Target, the terminase small subunit from Escherichia coli: MLTTQKRKFALALMSGKNKTASAIAAGYSAKTARVKGSQLAKDPEVLAFIARKQCETVEVDEVPVYPH

Starting design, a 94-residue minibinder: SIEEIKKEIIKILEELLKKHPNEIENIFIFQFALAPKKYTEDFKKELKKLKSDEERIKLFLDFAEKIYDKMSEKMLKKHLELAKLRAKILNSND

Predicted complex (target, then binder):
């Protein structure tokens, strides 16, 4: 499930913050942010959100074609 | 040009995969998150058959090239930025 904290973490990464700073910016404990940031950077929901956000500005008439 | 963009994406991905061979599945999920889920599942299935990092990396790159061969220049530019961002995230030391 993509929580508000996970979404904030993803956006912080996209703005250029490192993993620890991004976890702190998202509201995770500064005490555990290094470990949490490392875990979140591998989280499939976080990764999918970043990919979707990056492609958000693609015009509606262009759809990726995948083999199969 | 389209070919130059494809070459740059492949270069970034290959370097990233060599540096982080234990992250191959997560790198694939990140790079191709918008692809149909079957594509990720097919990649994972074929990946399990391979033991060496070299073969696993080649499999990744073969899948990626097939996908990129069907993309517009505009979409390839977006995927180039995704590859750069993933490399920044994985290569950073906190």
């Amino acid at each position: 499930m993509l929580t508000t904290q996970k979404r904030k973490f993803a956006l912080a990464l996209m703005s250029g913050k490192n993993k620890t700073a991004s976890a702190i910016a998202a509201g995770y404990s500064a005490k555990t942010a290094r470990v949490k940031g490392s875990q979140l950077a591998k989280d499939p929901e976080v990764l999918a959100f970043i990919a979707r956000k990056q492609c958000e500005t693609v015009e509606v008439d262009e759809v990726p074609v995948y083999p199969h | 040009s389209i070919e130059e963009i494809k070459k740059e994406i492949i270069k970034i991905l290959e370097e990233l995969l060599k540096k982080h061979p234990n992250e191959i599945e997560n790198i694939f999920i990140f790079q191709f998150a918008l692809a149909p889920k079957k594509y990720t599942e097919d990649f994972k299935k074929e990946l399990k058959k391979l033991k060496s990092d070299e073969e696993r990396i080649k499999l990744f790159l073969d899948f990626a090239e097939k996908i990129y061969d069907k993309m517009s220049e505009k979409m390839l530019k977006k995927h180039l930025e995704l590859a750069k961002l993933r490399a920044k995230i994985l290569n950073s030391n906190d």

The site lay mainly along the target's helical stretch from Ala41 to Cys55, where nonpolar side chains mix with charged and polar ones, and took in the region from Leu13 to Thr20. Beyond it, the target's C-terminal tail ran to His68. All structures and binding effects described here were computed, not measured in a laboratory.

## Candidate 1: Y39V

The starting design, which served as the first parent, had no reliable pose, so Tyr39 in its helix 3 had no known partner. With Y39V in place, the binder was predicted to match the parent. Swapping the aromatic ring for a small branched side chain left the placement uncertain, and the mutation was not kept.

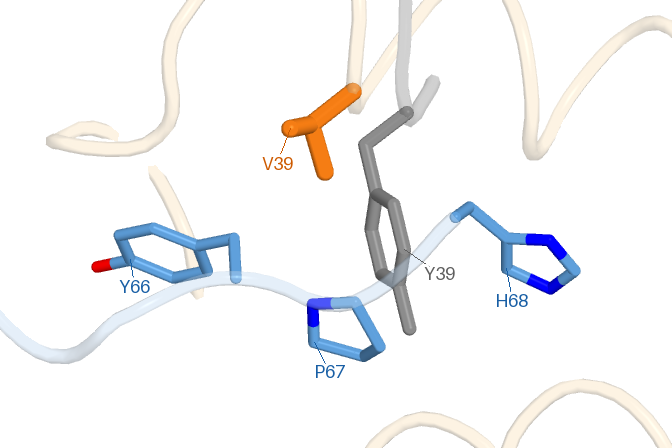
Y39V near target Tyr66, Pro67 and His68, with the old side chain gray, the new one orange and target residues blue. Throughout, dashed lines are the polar contacts of just the one model drawn; the text counts only contacts that most of the models share.

## Candidate 2: D42N

Binder Asp42, also in helix 3, likewise had no contacts that could be trusted. In the model, D42N left the binder about as potent as the parent. Asn42 made no consistent contact with the target, suggesting that the negative charge here mattered little. The parent was retained.

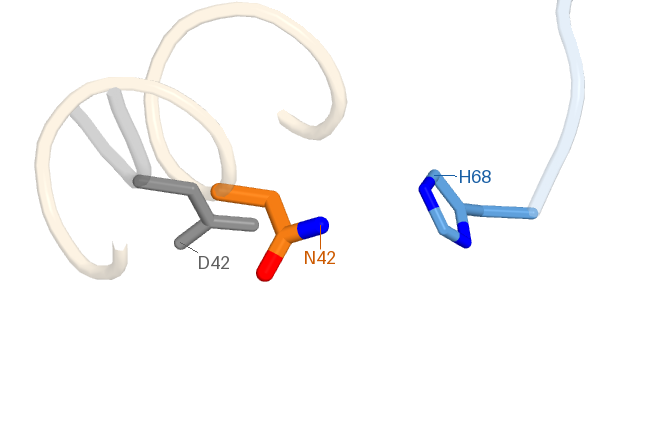
D42N with target His68.

## Candidate 3: F30L

This mutation replaced Phe30, in helix 2 of the still unplaced binder, with a smaller aliphatic residue. The predicted advantage in binding went to the parent. The variant had no dependable pose either, so contacts could not explain the loss, and it was dropped.

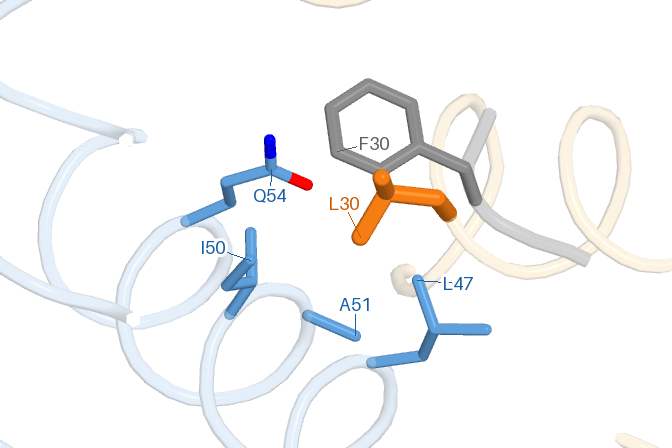
F30L with target Leu47, Ile50, Ala51 and Gln54.

## Candidate 4: R86F

Binder Arg86 sat in helix 5, with no established target partner. With R86F in place, the binder was predicted to outbind the parent. Phe86 packed against target Leu47, and the complex now had a pose that could be interpreted. An aromatic ring probably suited this nonpolar surface better than a flexible, charged side chain that is costly to bury. This candidate became the parent.

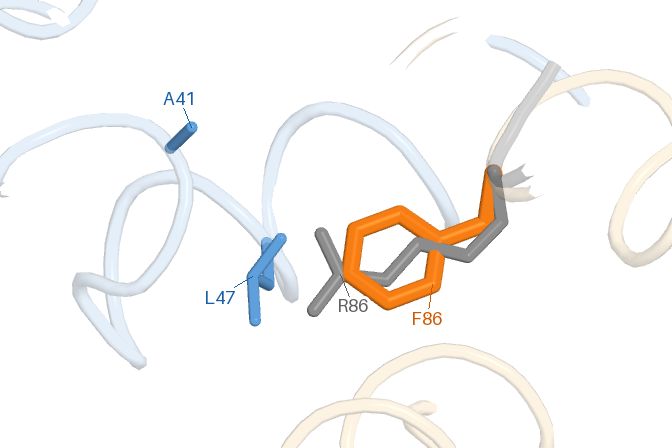
R86F with target Ala41 and Leu47.

## Candidate 5: M75R

Met75, in binder helix 5, rested on Pro64 of the target's tail. M75R left modelled potency about level with the parent's. Arg75 only grazed target Glu62. Binder Tyr39 lost its hydrogen bond to the backbone of target Pro67, while binder Lys70 and Met71 came away from Pro67 and Tyr66, respectively. These tail contacts seemed to be worth little. The mutation was not adopted.

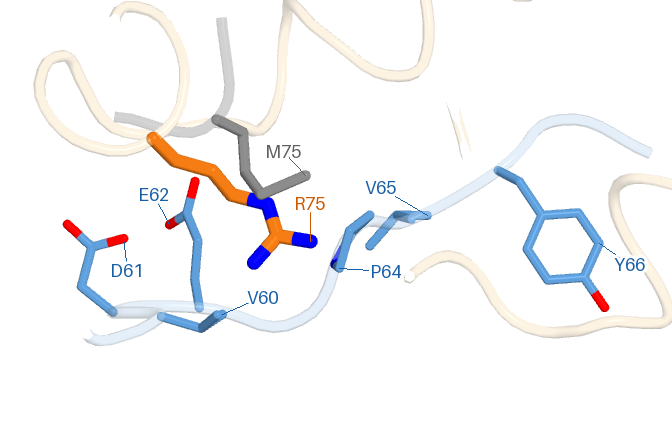
M75R with the target's tail, including Glu62, Pro64 and Tyr66.

## Candidate 6: K70Y

Lys70, in binder helix 4, lay against target Pro67. The predicted binding comparison between K70Y and the parent was a tie. Tyr70 spread across target Val65, Tyr66 and Pro67. Aromatic rings often pack well on proline, but wider coverage of a possibly mobile tail brought no evident benefit, and Lys70 stayed.

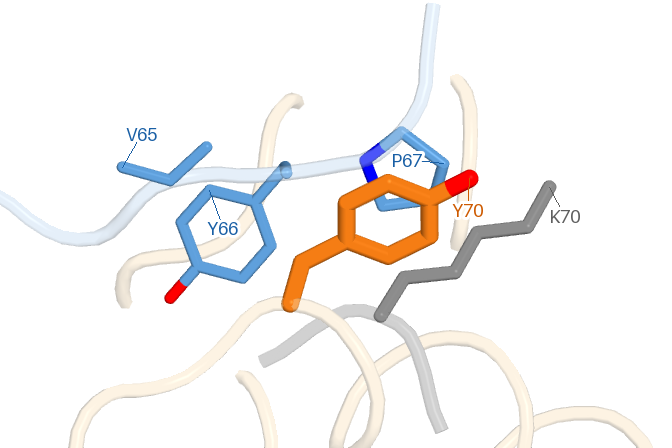
K70Y with target Val65, Tyr66 and Pro67.

## Candidate 7: S92N

Ser92, in the binder's C-terminal loop, just brushed target Lys19. With S92N in place, the binder appeared in the model to match the parent. Asn92 reached target Lys17, Asn18 and Lys19, but only lightly. Exchanging one small polar residue for another probably changed little at this edge, and the parent stood.

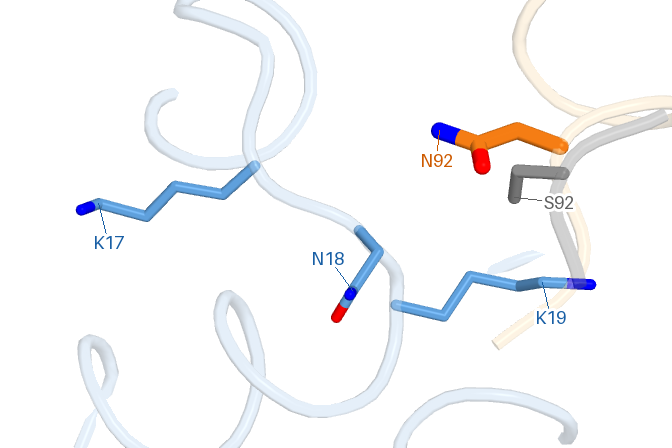
S92N with target Lys17, Asn18 and Lys19.

## Candidate 8: Y39W

Binder Tyr39 now packed on target Tyr66 and Pro67 and hydrogen-bonded to the Pro67 backbone. Y39W was predicted to leave the binder about as potent as the parent. The pose shifted, and Trp39 lay on target Pro64, Val65 and Tyr66 without that hydrogen bond. Binder Met75 gained target Val60, while binder Ala35, Pro36 and Ile67 all lost Tyr66. As with valine earlier, the result suggested no strong preference at position 39. Tyrosine was retained.

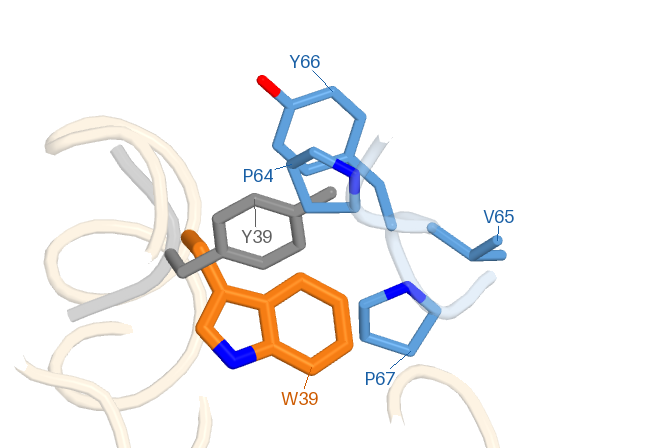
Y39W with target Pro64 through Pro67, the old binder laid onto the new pose.

## Candidate 9: A35W

Ala35, in the binder loop after helix 2, packed against target Tyr66. Between A35W and the parent, computed binding favored the parent. The variant could no longer be placed with confidence. The large indole may not have fitted where a methyl group had, although without a pose this remained a guess. The mutation was discarded.

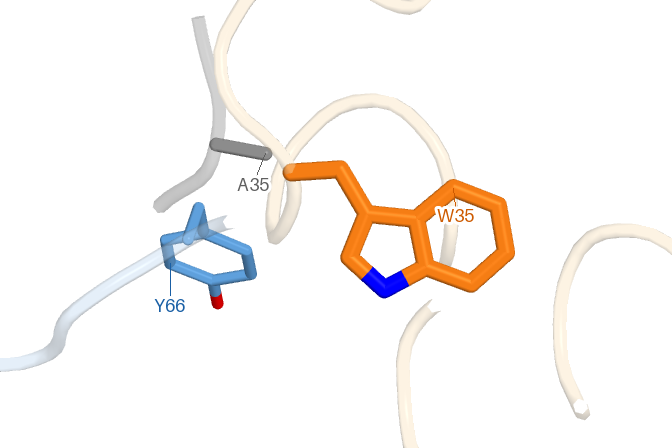
A35W with target Tyr66, the variant laid onto the parent's pose.

## Candidate 10: N26G

Asn26, in binder helix 2, packed on target Lys42 and Leu47. With N26G in place, the binder was expected to bind about as well as the parent. Gly26 kept only a faint touch on Leu47. At the target's tail, binder Lys70 moved from Pro67 to Val65, and binder Met75 lost Pro64. The asparagine side chain apparently contributed little in this parent, but removing it offered nothing, so it stayed.

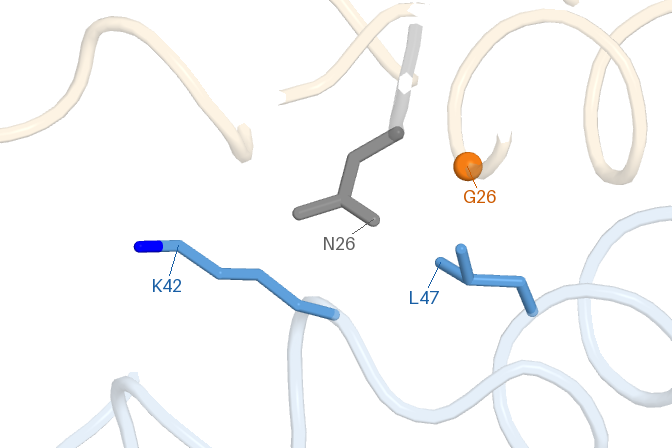
N26G with target Lys42 and Leu47.

## Candidate 11: L90F

Leu90, late in binder helix 5, had no lasting contact with the target. L90F rendered the binder far more potent than the parent in the prediction. Phe90 itself only skimmed target Leu47, but the interface adjusted around it. Binder Phe30 traded target Ile50 for Pro44 and Ala48. Binder Lys78 left target Val58 and hydrogen-bonded to the Glu56 backbone, while binder Glu23 lost target Lys42.

The ring's light contact could hardly explain so large a gain, which may instead have come from better seating of the binder's helices. This candidate became the parent, carrying R86F/L90F.

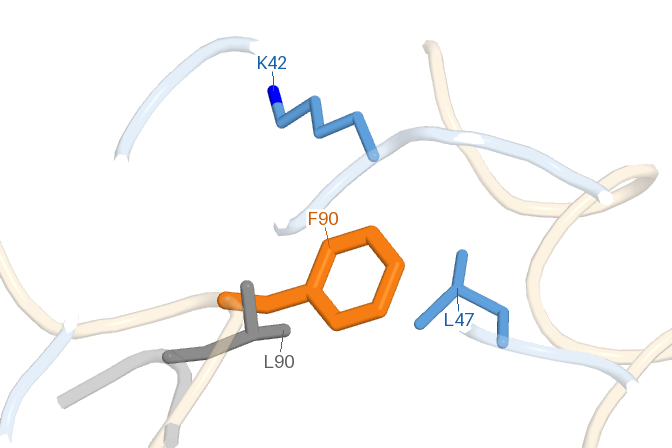
L90F with target Lys42 and Leu47.

## Candidate 12: L34K

Leu34, in the binder loop after helix 2, packed against target Arg52, Cys55 and Tyr66. Setting L34K against the parent gave the parent a large advantage in predicted binding. Lys34 still touched Cys55 and hydrogen-bonded to its backbone, but lost the other partners. Binder Tyr39 also lost its hydrogen bonds to the backbone of target Pro67 and His68, and binder Lys74 its salt bridge with target Glu62.

The new hydrogen bond was probably poor compensation for leucine's nonpolar packing, especially with a positive charge brought near Arg52. Leu34 was kept.

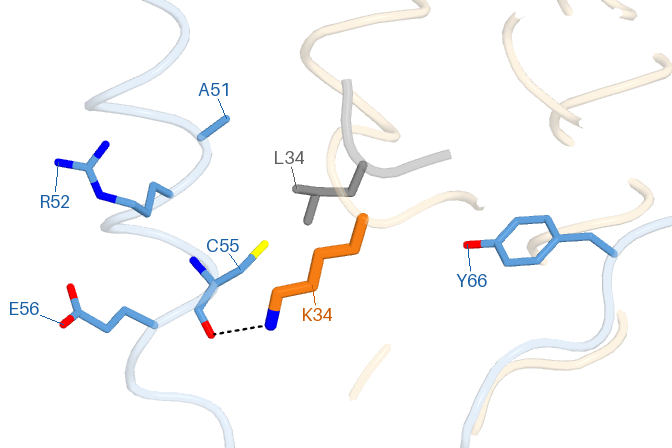
L34K with target Ala51, Arg52, Cys55, Glu56 and Tyr66.

## Candidate 13: F30G

Binder Phe30 by now packed on target Pro44, Leu47 and Ala48. With F30G in place, the binder was predicted to outbind the parent by a wide margin. Gly30 made only glancing contact with Leu47, Ala48 and Ala51. Nearby, binder Glu23 regained target Lys42, and binder Asn26 packed on Pro44 and hydrogen-bonded to the Lys42 backbone. Binder Leu85 lost target Met14 and Ile50, and binder Tyr39 lost its bond to the His68 backbone.

Removing the side chain may have let helix 2 settle more snugly against the target helix. Leucine, which had fared worse in the unplaced starting design, would still have left bulk here. The new parent carried F30G/R86F/L90F.

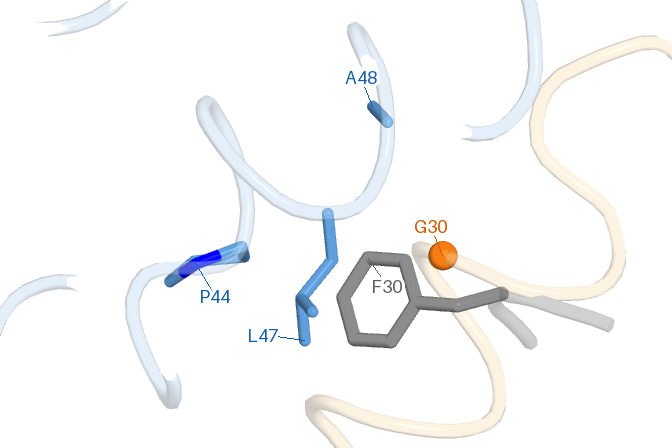
F30G with target Pro44, Leu47 and Ala48.

## Candidate 14: L82W

Leu82, in binder helix 5, nestled among target Ile50, Ala51, Gln54 and Cys55. L82W made the binder far less potent than the parent in the model. Trp82 kept only Ala51 and Cys55. Binder Asn26, Leu34 and Lys78 lost their packing on target Pro44, Ala51 and Cys55, respectively, although binder Tyr39 gained Tyr66 and binder Ile89 gained Ala41. Tryptophan was probably too large for a spot that leucine filled well, and pushed neighboring contacts apart. It was not carried forward.

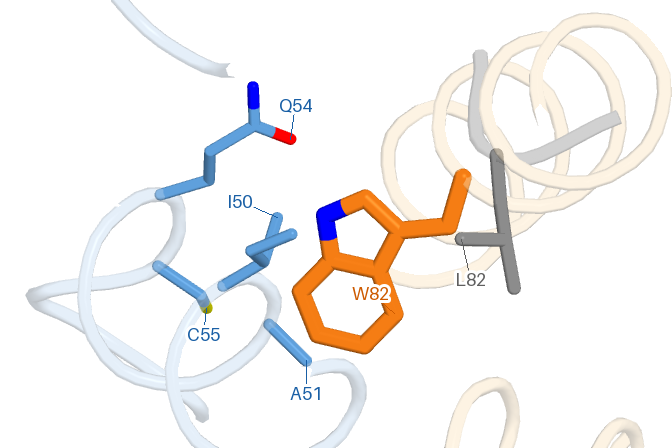
L82W with target Ile50, Ala51, Gln54 and Cys55.

## Candidate 15: I89T

Ile89, in binder helix 5, packed on target Leu13, and its backbone hydrogen-bonded to target Lys19. In predicted binding, I89T and the parent came out even. Thr89 preserved both interactions and also packed on Lys19, while binder Leu85 regained target Met14. Threonine shares isoleucine's branched shape, which may have been enough here. The parent was unchanged.

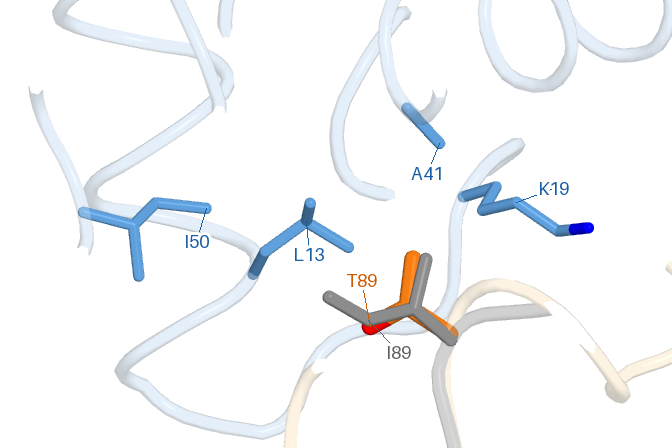
I89T with target Leu13, Lys19, Ala41 and Ile50.

## Candidate 16: E81K

Glu81, in binder helix 5, made only slight contact with target Gln54. With E81K in place, the binder was predicted to match the parent. Lys81 touched Gln54 just as lightly. Reversing the charge probably mattered little beside a neutral partner at the rim of the interface, and Glu81 remained.

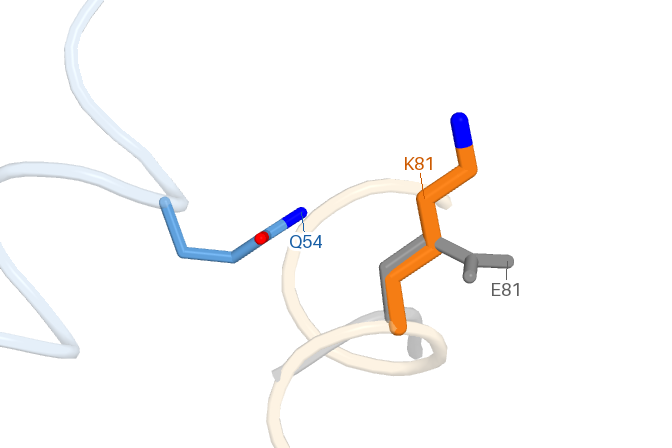
E81K with target Gln54.

## Candidate 17: D94Q

Asp94, the binder's C-terminal residue, packed on target Asn18 and Lys19. It hydrogen-bonded to the backbone of Lys19 and Thr20 and to the Thr20 side chain, and its own backbone bonded to target Arg34. D94Q left computed potency about equal to the parent's. Gln94 still packed on Asn18 and used its backbone to bond with Lys19 and Thr20, but lost Arg34. Main-chain bonds seemed able to stand in for those of the carboxylate. The mutation was not kept.

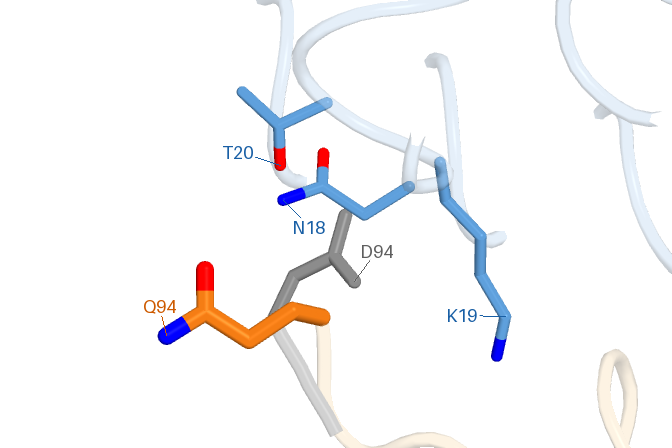
D94Q with target Asn18, Lys19 and Thr20.

## The final design

The best design overall was candidate 13, carrying F30G/R86F/L90F. It was predicted to bind far better than the starting design, with a confidently modelled interface.

Final sequence: SIEEIKKEIIKILEELLKKHPNEIENIFIGQFALAPKKYTEDFKKELKKLKSDEERIKLFLDFAEKIYDKMSEKMLKKHLELAKLFAKIFNSND

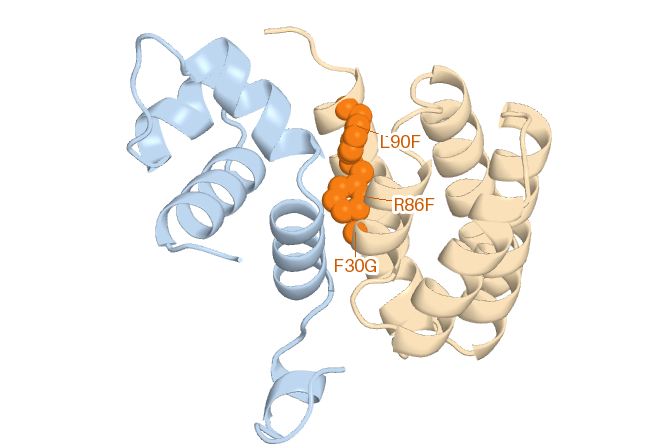
The whole final complex, with the target pale blue, the binder pale orange and side chains that differ from the start shown as orange spheres.

## What the predictions favored

The predictions favored close nonpolar packing along the target helix around Leu47. Aromatic residues suited binder positions 86 and 90: in the final model, Phe86 lay on target Leu47 and Ile50, and Phe90 on Lys42 and Leu47. Leucine suited positions 82 and 34, both against target Ala51 and Cys55. Position 30, facing Leu47 and Ala48, did best with glycine.

Polar contacts bordered this core. Binder Glu23 formed a salt bridge with target Lys42, Asn26 bonded to the Lys42 backbone, and the binder's C-terminal end held target Lys19 and Thr20. Binder positions 26, 81, 89, 92 and 94 tolerated the substitutions tried, and reworking contacts with the target's tail brought no predicted gain. The changes to avoid were lysine at binder position 34, tryptophan at 82 or 35, and a bulky side chain at 30.